# Nanobody substitutions against an RNA 2',3'-cyclic phosphodiesterase

The target is RNA 2',3'-cyclic phosphodiesterase from unclassified Candidatus Micrarchaeota.

Target sequence: MMLFFAVELPDEVRERIFEAGRELEGKGISLVKKENLHITLKFIGEKSEHDAREIIKKASEISFESFSVRVVGVGAFPNERNARVIWVGAQADGLGELAHKIEEALEMEKEKFVGHITVARVKARVDLSEFFEKNKKAEFGEFLVNAFTLKKSTLSSQGALYENAGEFLREGKGRE

Starting nanobody, numbered sequentially along the chain: EVQLVESGGGLVQAGGSLRLSCVASGIYLGSPNMAWYRQPPGNERDWVATIYYVETFYADSVKGRFTVSRDNAKNTLYLQMNSLEPEDTATYYCWDPINNIWGQGTLVTVSS

The predicted pose of the binder on its target:
């Protein structure tokens, strides 16, 4: 099963992002479904059911303090001129800190973290300079993070299907 | 102090193949996003291919001929180049946009 850790978005933030992305429709661009919008903390990859249970056990021991995320701005990978992934920015030191706690708990190699929310994928070359200029300082909201999830991704005829494989709440007391 | 080092360039005849490697040195924080660019002689650096987690994307000029991949255990990014054409002659660079690191480049020359 294909696994990744994520922070879920409040409905209000999902709506604002989705609405901003609607102008991209019909330009050789595939929009991420509103219910699939998320912030990836750590990509895990293909795992067996046994390994997934071990991952959940280790992640359940993580504790963290709640933190706010500011959802602002747009950009692209690899760059705006050759956009293939269109994203919205997710700003908080707490996101990177949580990603690194996951890395430590799973004994994974550390990666540099940049918070983002994938909004769309570009299938054909298109000039998006007006979209990027219009939205480069757009605000999509701010919200409190007090949980993270383990997501399971499967491919279907309708695109990616995400299911929750685990949910992890903060602990106000820290560790045992 | 982290450097990306490309290798595998050289002279090849049209229709031939090369495999480029990009290896990180020093203490390197990996990135889920990495790319290949190329700079033809006398021209600007152009995007070639990107790997984004498990997804791959290609410039139209190389789609179907080039394949980007990586081996996370070796901190190595690859570019398999098949059916090479003289227009593919360039210095090839790997790019990590998250760490803001470019490689030094490896020259590929395709002769007719």

All structures and binding changes described here are computational predictions, not experimental observations.

## Round 1: Y52R and F57G

This CDR2 variant is predicted to lose much of its affinity. In the starting nanobody, Tyr52 lies against target Phe77, Val85 and His116 and hydrogen-bonds to His116 and Thr118, while binder Phe57 covers target Arg84 and Val85. The variant cannot be placed reliably, probably because it gives up both aromatic rings.

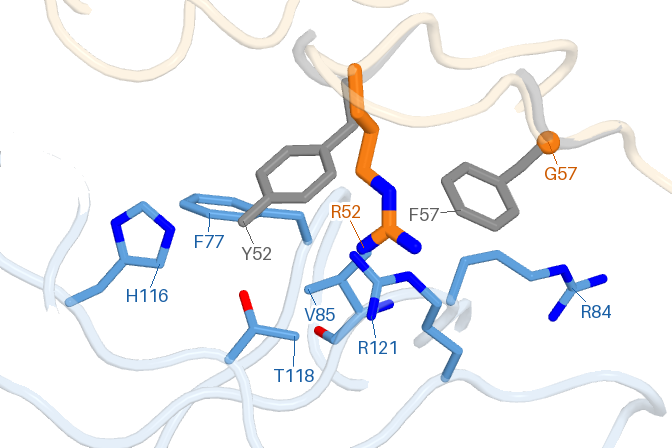
Y52R and F57G laid onto the earlier pose near target Phe77, Val85 and His116, with old side chains gray, new ones orange and target residues blue. Here and below, any dashes link polar atoms that lie close in one sampled model; the text follows the consensus of the predictions, so the two can differ.

## Round 2: G30D

The predicted binding outlook for G30D is strongly negative. Gly30 in CDR1 makes a main-chain hydrogen bond with target Lys112, and with aspartate no dependable complex emerges. A carboxylate may be unwelcome beside target Glu109 and Glu111. The starting design stays.

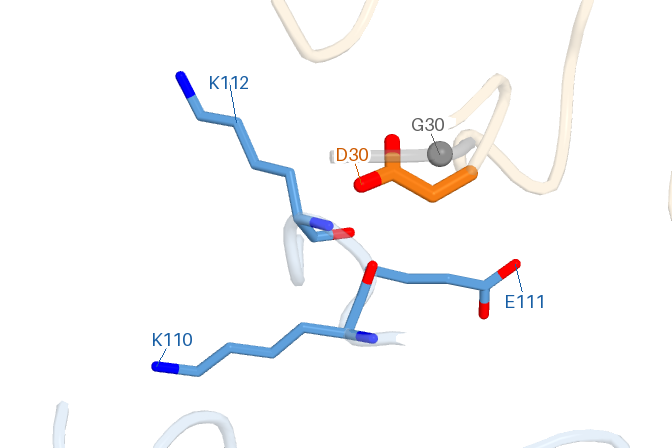
G30D laid onto the earlier pose beside target Lys110, Glu111 and Lys112.

## Round 3: P32G and I98V

One would expect this variant to bind more tightly than the start, and both substitutions are kept. Binder residue 32 still only grazes target Glu111, and Val98 in CDR3 meets target Lys112 and Val114 as isoleucine did.

The gains come elsewhere in CDR1: Tyr28 reaches target Glu109, and Ser31 touches target Phe43 and makes a backbone hydrogen bond to Glu111. Glycine may let the loop resettle, though neither substitution is tested alone.

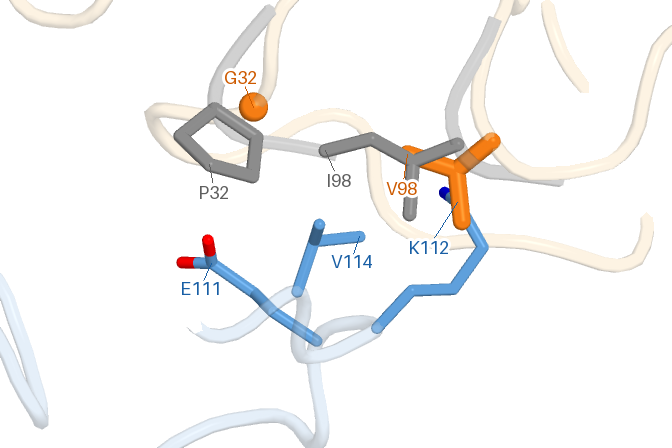
P32G and I98V with target Glu111, Lys112 and Val114.

## Round 4: E55D

The E55D variant is predicted to lose affinity and is set aside. In CDR2, Asp55 keeps the salt bridge to target Arg121 but loses glutamate's packing against it, plausibly because it is a methylene shorter. Binder Ser31 also loses its hydrogen bond to target Glu111.

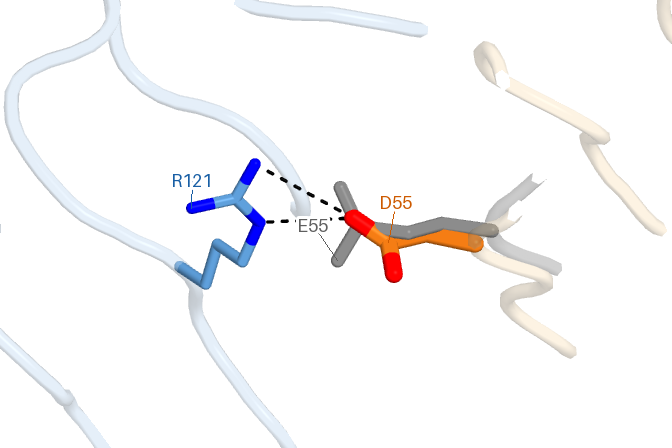
E55D beside target Arg121.

## Round 5: F57Y

For F57Y, the computed outlook is neutral, so the binder keeps Phe57. Either ring rests on target Arg84 and Val85, and the added hydroxyl finds no new partner. Binder Glu55 loses its packing against target Arg121 at no evident cost.

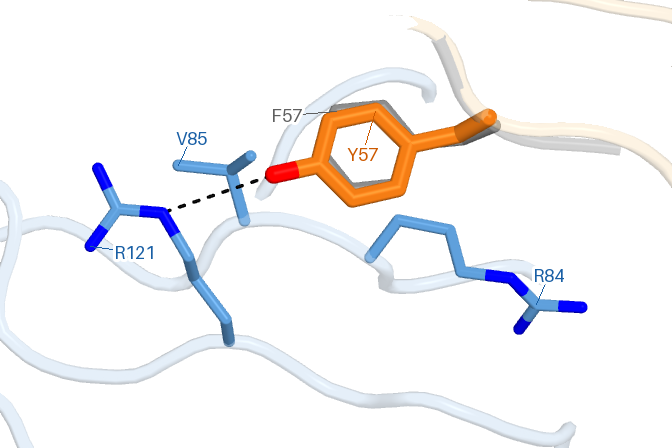
F57Y with target Arg84, Val85 and Arg121.

## Round 6: N33G

N33G is expected to bind more tightly than the best design so far, and it carries forward. Asn33 in CDR1 lies against target Phe77, which glycine hardly reaches. Binder Thr50 and Pro97 now meet that ring instead, suggesting that removing a polar amide lets them close around it. Binder Val98 gains a backbone hydrogen bond to target Lys112, while binder Ser31 loses its bond to target Glu111.

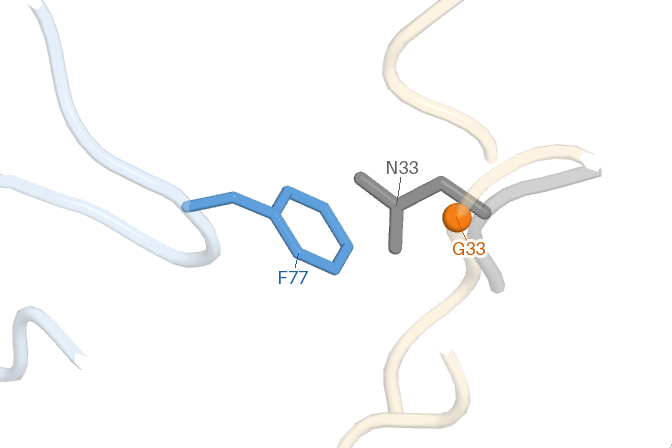
N33G beside target Phe77.

## Round 7: T50V and V98I

This pair is predicted to lower affinity and is dropped. In CDR2, Val50 keeps threonine's contact with target Phe77 and adds Pro78 and Arg84, and framework Tyr37 gains a hydrogen bond to target Asn82. However, binder Ile98 loses target Val114, and framework Trp47 leaves target Pro78. These mixed changes do not clearly explain the result.

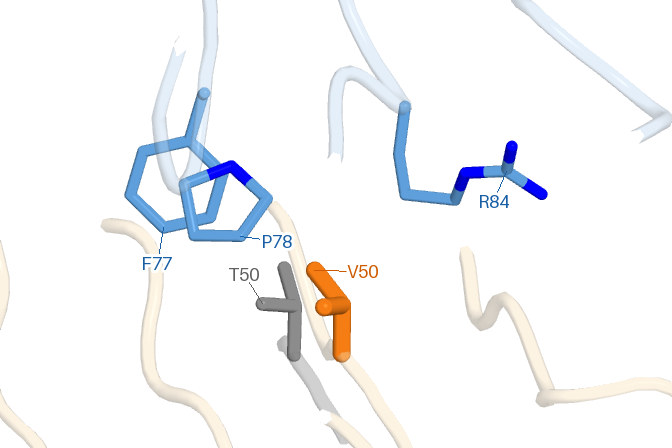
T50V with target Phe77, Pro78 and Arg84.

## Round 8: G32P and E55D

The modelled outlook for this pair is positive, and both are adopted. Binder Pro32 sits against target Phe77, whereas glycine only brushed Glu111, and binder Asp55 retains both packing and salt bridge with target Arg121. Binder Ala35 and Thr50 replace Trp47 against target Pro78, binder Tyr37 bonds to target Asn82, and binder Ser31 leaves target Phe43.

E55D alone was unfavorable in round 4, so either proline outweighs it or its effect depends on the surrounding binder, which now carries Gly33.

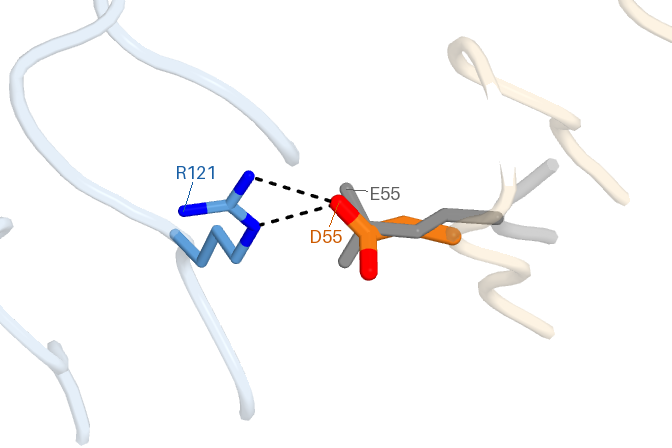
E55D with target Arg121.

## Round 9: P32G and G33R

One would expect far weaker binding from this variant, which is discarded. It removes the proline lying against target Phe77 and has no reliable bound structure. A long, charged arginine probably fits poorly beside that ring, although the two effects cannot be separated.

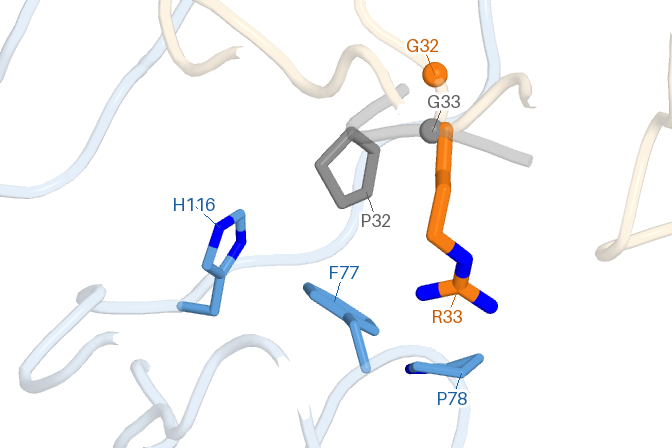
P32G and G33R near target Phe77, Pro78 and His116.

## Round 10: G33V

G33V is predicted to gain affinity and becomes the best design so far. Valine makes the contact with target Phe77 that glycine scarcely could, taking over from binder Pro32. A compact hydrocarbon seems well suited to this ring.

CDR1 also rearranges. Its Tyr28 and Ser31 give up contacts with target Glu109 and Glu111, while Leu29 meets target Lys110 and binder Gly30 forms main-chain hydrogen bonds with target Lys110 and Lys112.

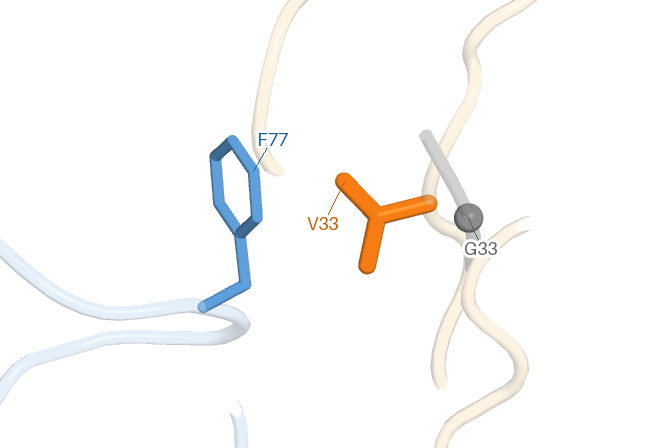
G33V beside target Phe77.

## Round 11: G30R and Y53R

The predicted outlook here is neutral, and neither arginine is kept. Binder Arg30 holds the main-chain bond to target Lys112, loses the one to Lys110, and approaches the like charge of target Lys42. In CDR2, Arg53 lies on target Thr40 and Phe43 as tyrosine did, so a ring appears optional there. Framework Glu44 loses its salt bridge to target Arg81, and the contacts leave it unclear why these losses are tolerated.

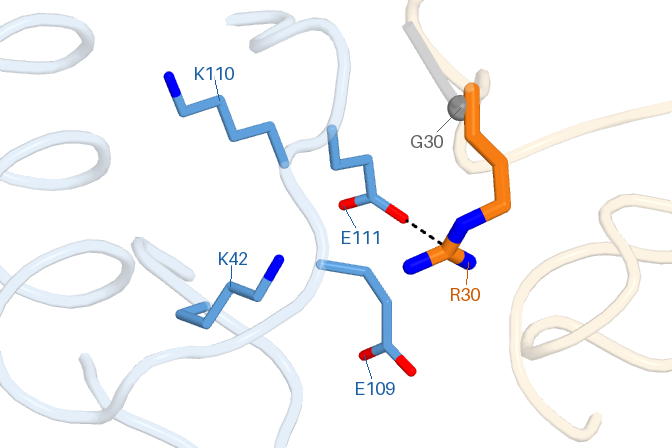
G30R near target Lys42, Glu109, Lys110 and Glu111.

## Round 12: V33L

V33L is expected to bind far more weakly than the best design so far, so valine stays. Leucine still touches target Phe77, but binder Glu44, Tyr53 and Trp95 lose target Arg81, Thr40 and Asn79, respectively. A backbone hydrogen bond gained between binder Val98 and target Lys112 does not compensate. Such scattered losses suggest that the larger side chain shifts the whole nanobody.

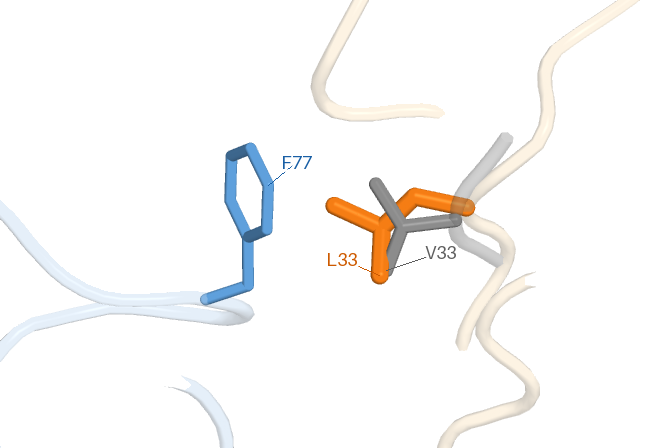
V33L beside target Phe77.

## Round 13: Y52R and P97L

This variant is predicted to lose affinity heavily and is not retained. Binder Tyr52's ring and hydrogen bonds are removed, along with the CDR3 proline resting on target Pro78, and no trustworthy complex results. Y52R is shared with round 1, which makes it a suspect without isolating it.

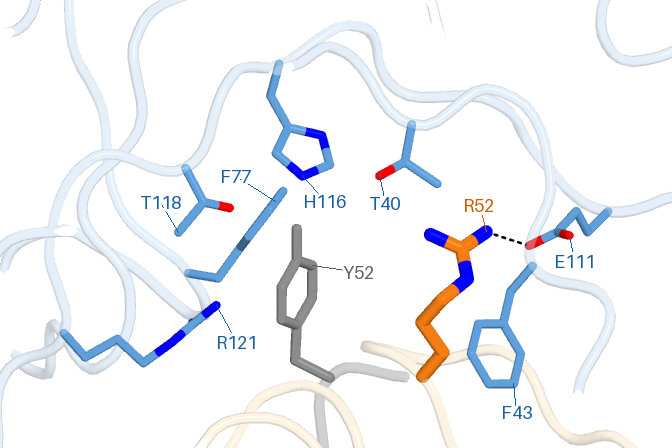
Y52R among target Phe43, Phe77, His116, Thr118 and Arg121.

## Round 14: Y52G

For Y52G alone, the computed outlook is strongly negative, and tyrosine stays. Glycine offers nothing to cover target Phe77, Val85 and His116, nor a hydroxyl for hydrogen bonding, and the binder cannot be positioned with confidence. This is the most direct evidence that its Tyr52 is an anchor.

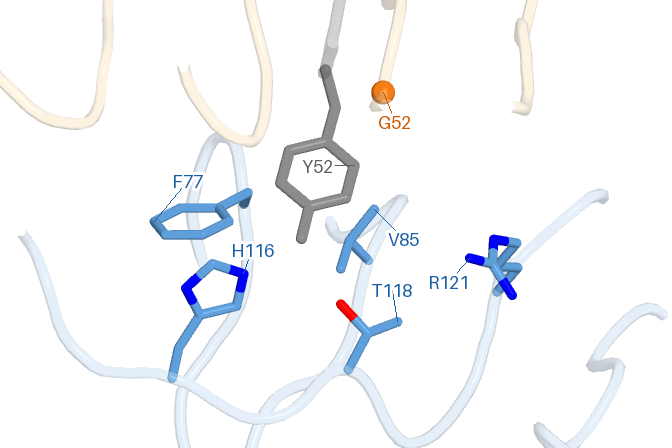
Y52G with target Phe77, Val85, His116 and Thr118.

## Round 15: P32H and Y52F

One would expect this pair to weaken binding, and it is dropped. Binder Phe52 preserves the ring contacts but lacks the hydrogen bonds to target His116 and Thr118. Binder His32 lies on target Phe77 and His116, whereas proline touched Glu111.

Elsewhere in CDR1, Tyr28 and Ser31 gain packing, but Leu29 leaves target Lys110 and binder Gly30 loses its main-chain bonds. Either set of lost hydrogen bonds could account for the decline.

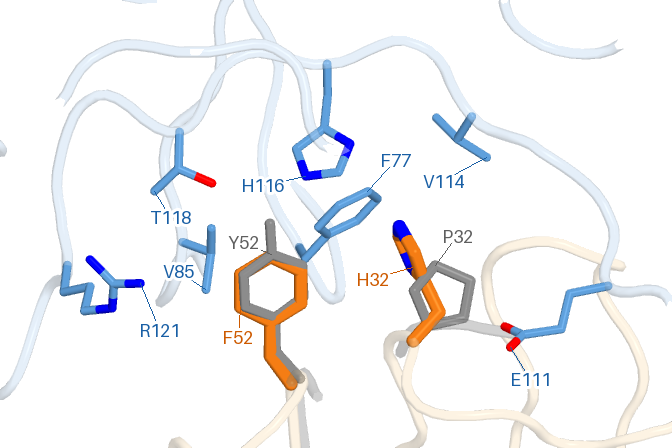
P32H and Y52F with target Phe77, Glu111, His116 and Thr118.

## Round 16: G30P and P32A

This variant is predicted to roughly match the affinity of the best design so far, and it is not adopted. Binder Pro30, lacking an amide hydrogen, trades glycine's main-chain bonds for contact with target Phe43. Binder Ala32 loses proline's contact with target Glu111 and finds no lasting partner.

Binder Tyr28 now meets target Lys42 and Met108 and bonds to the backbone of Phe43. That may offset the losses, which include binder Tyr52's packing against target His116.

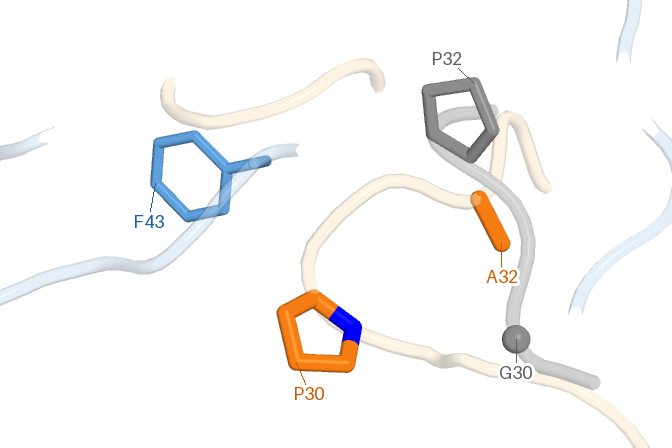
G30P and P32A near target Phe43, with the old binder laid onto the new pose.

## The final design: N33V, E55D and I98V

The overall best comes from round 10 and is predicted to bind far better than the start, with a confidently modelled interface. Binder position 32 has returned to proline.

Final sequence: EVQLVESGGGLVQAGGSLRLSCVASGIYLGSPVMAWYRQPPGNERDWVATIYYVDTFYADSVKGRFTVSRDNAKNTLYLQMNSLEPEDTATYYCWDPVNNIWGQGTLVTVSS

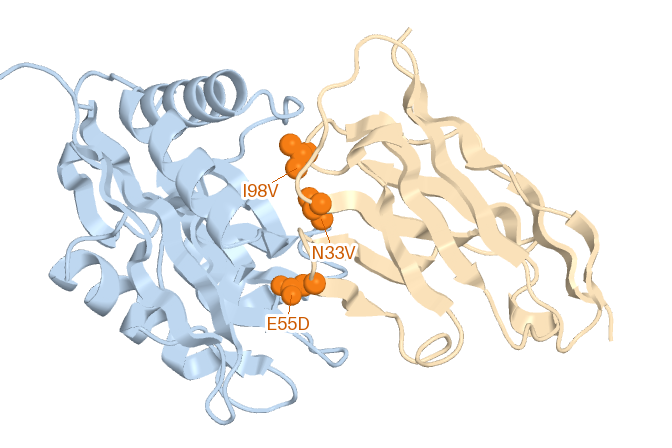
The final complex, with the target pale blue, the binder pale orange and the N33V, E55D and I98V side chains as orange spheres.

## What this target wants from a binder

The predictions favor a close fit around target Phe77. That means tyrosine at binder position 52, with its hydrogen bonds to target His116 and Thr118, and a compact hydrophobe, valine, at binder position 33.

Around this core, they favor phenylalanine or tyrosine at binder 57 over target Arg84 and Val85. The best design also has an acid at 55 facing target Arg121, though the preferred length is unsettled, and valine at 98 against target Lys112 and Val114, supported only by paired substitutions. Framework Tyr37, Glu44 and Trp47 engage the target from Asn79 to Arg84 but are never varied.

Binder positions 30, 32 and 53 appear more forgiving. The changes to avoid are aspartate at 30, leucine and probably arginine at 33, and replacing Tyr52.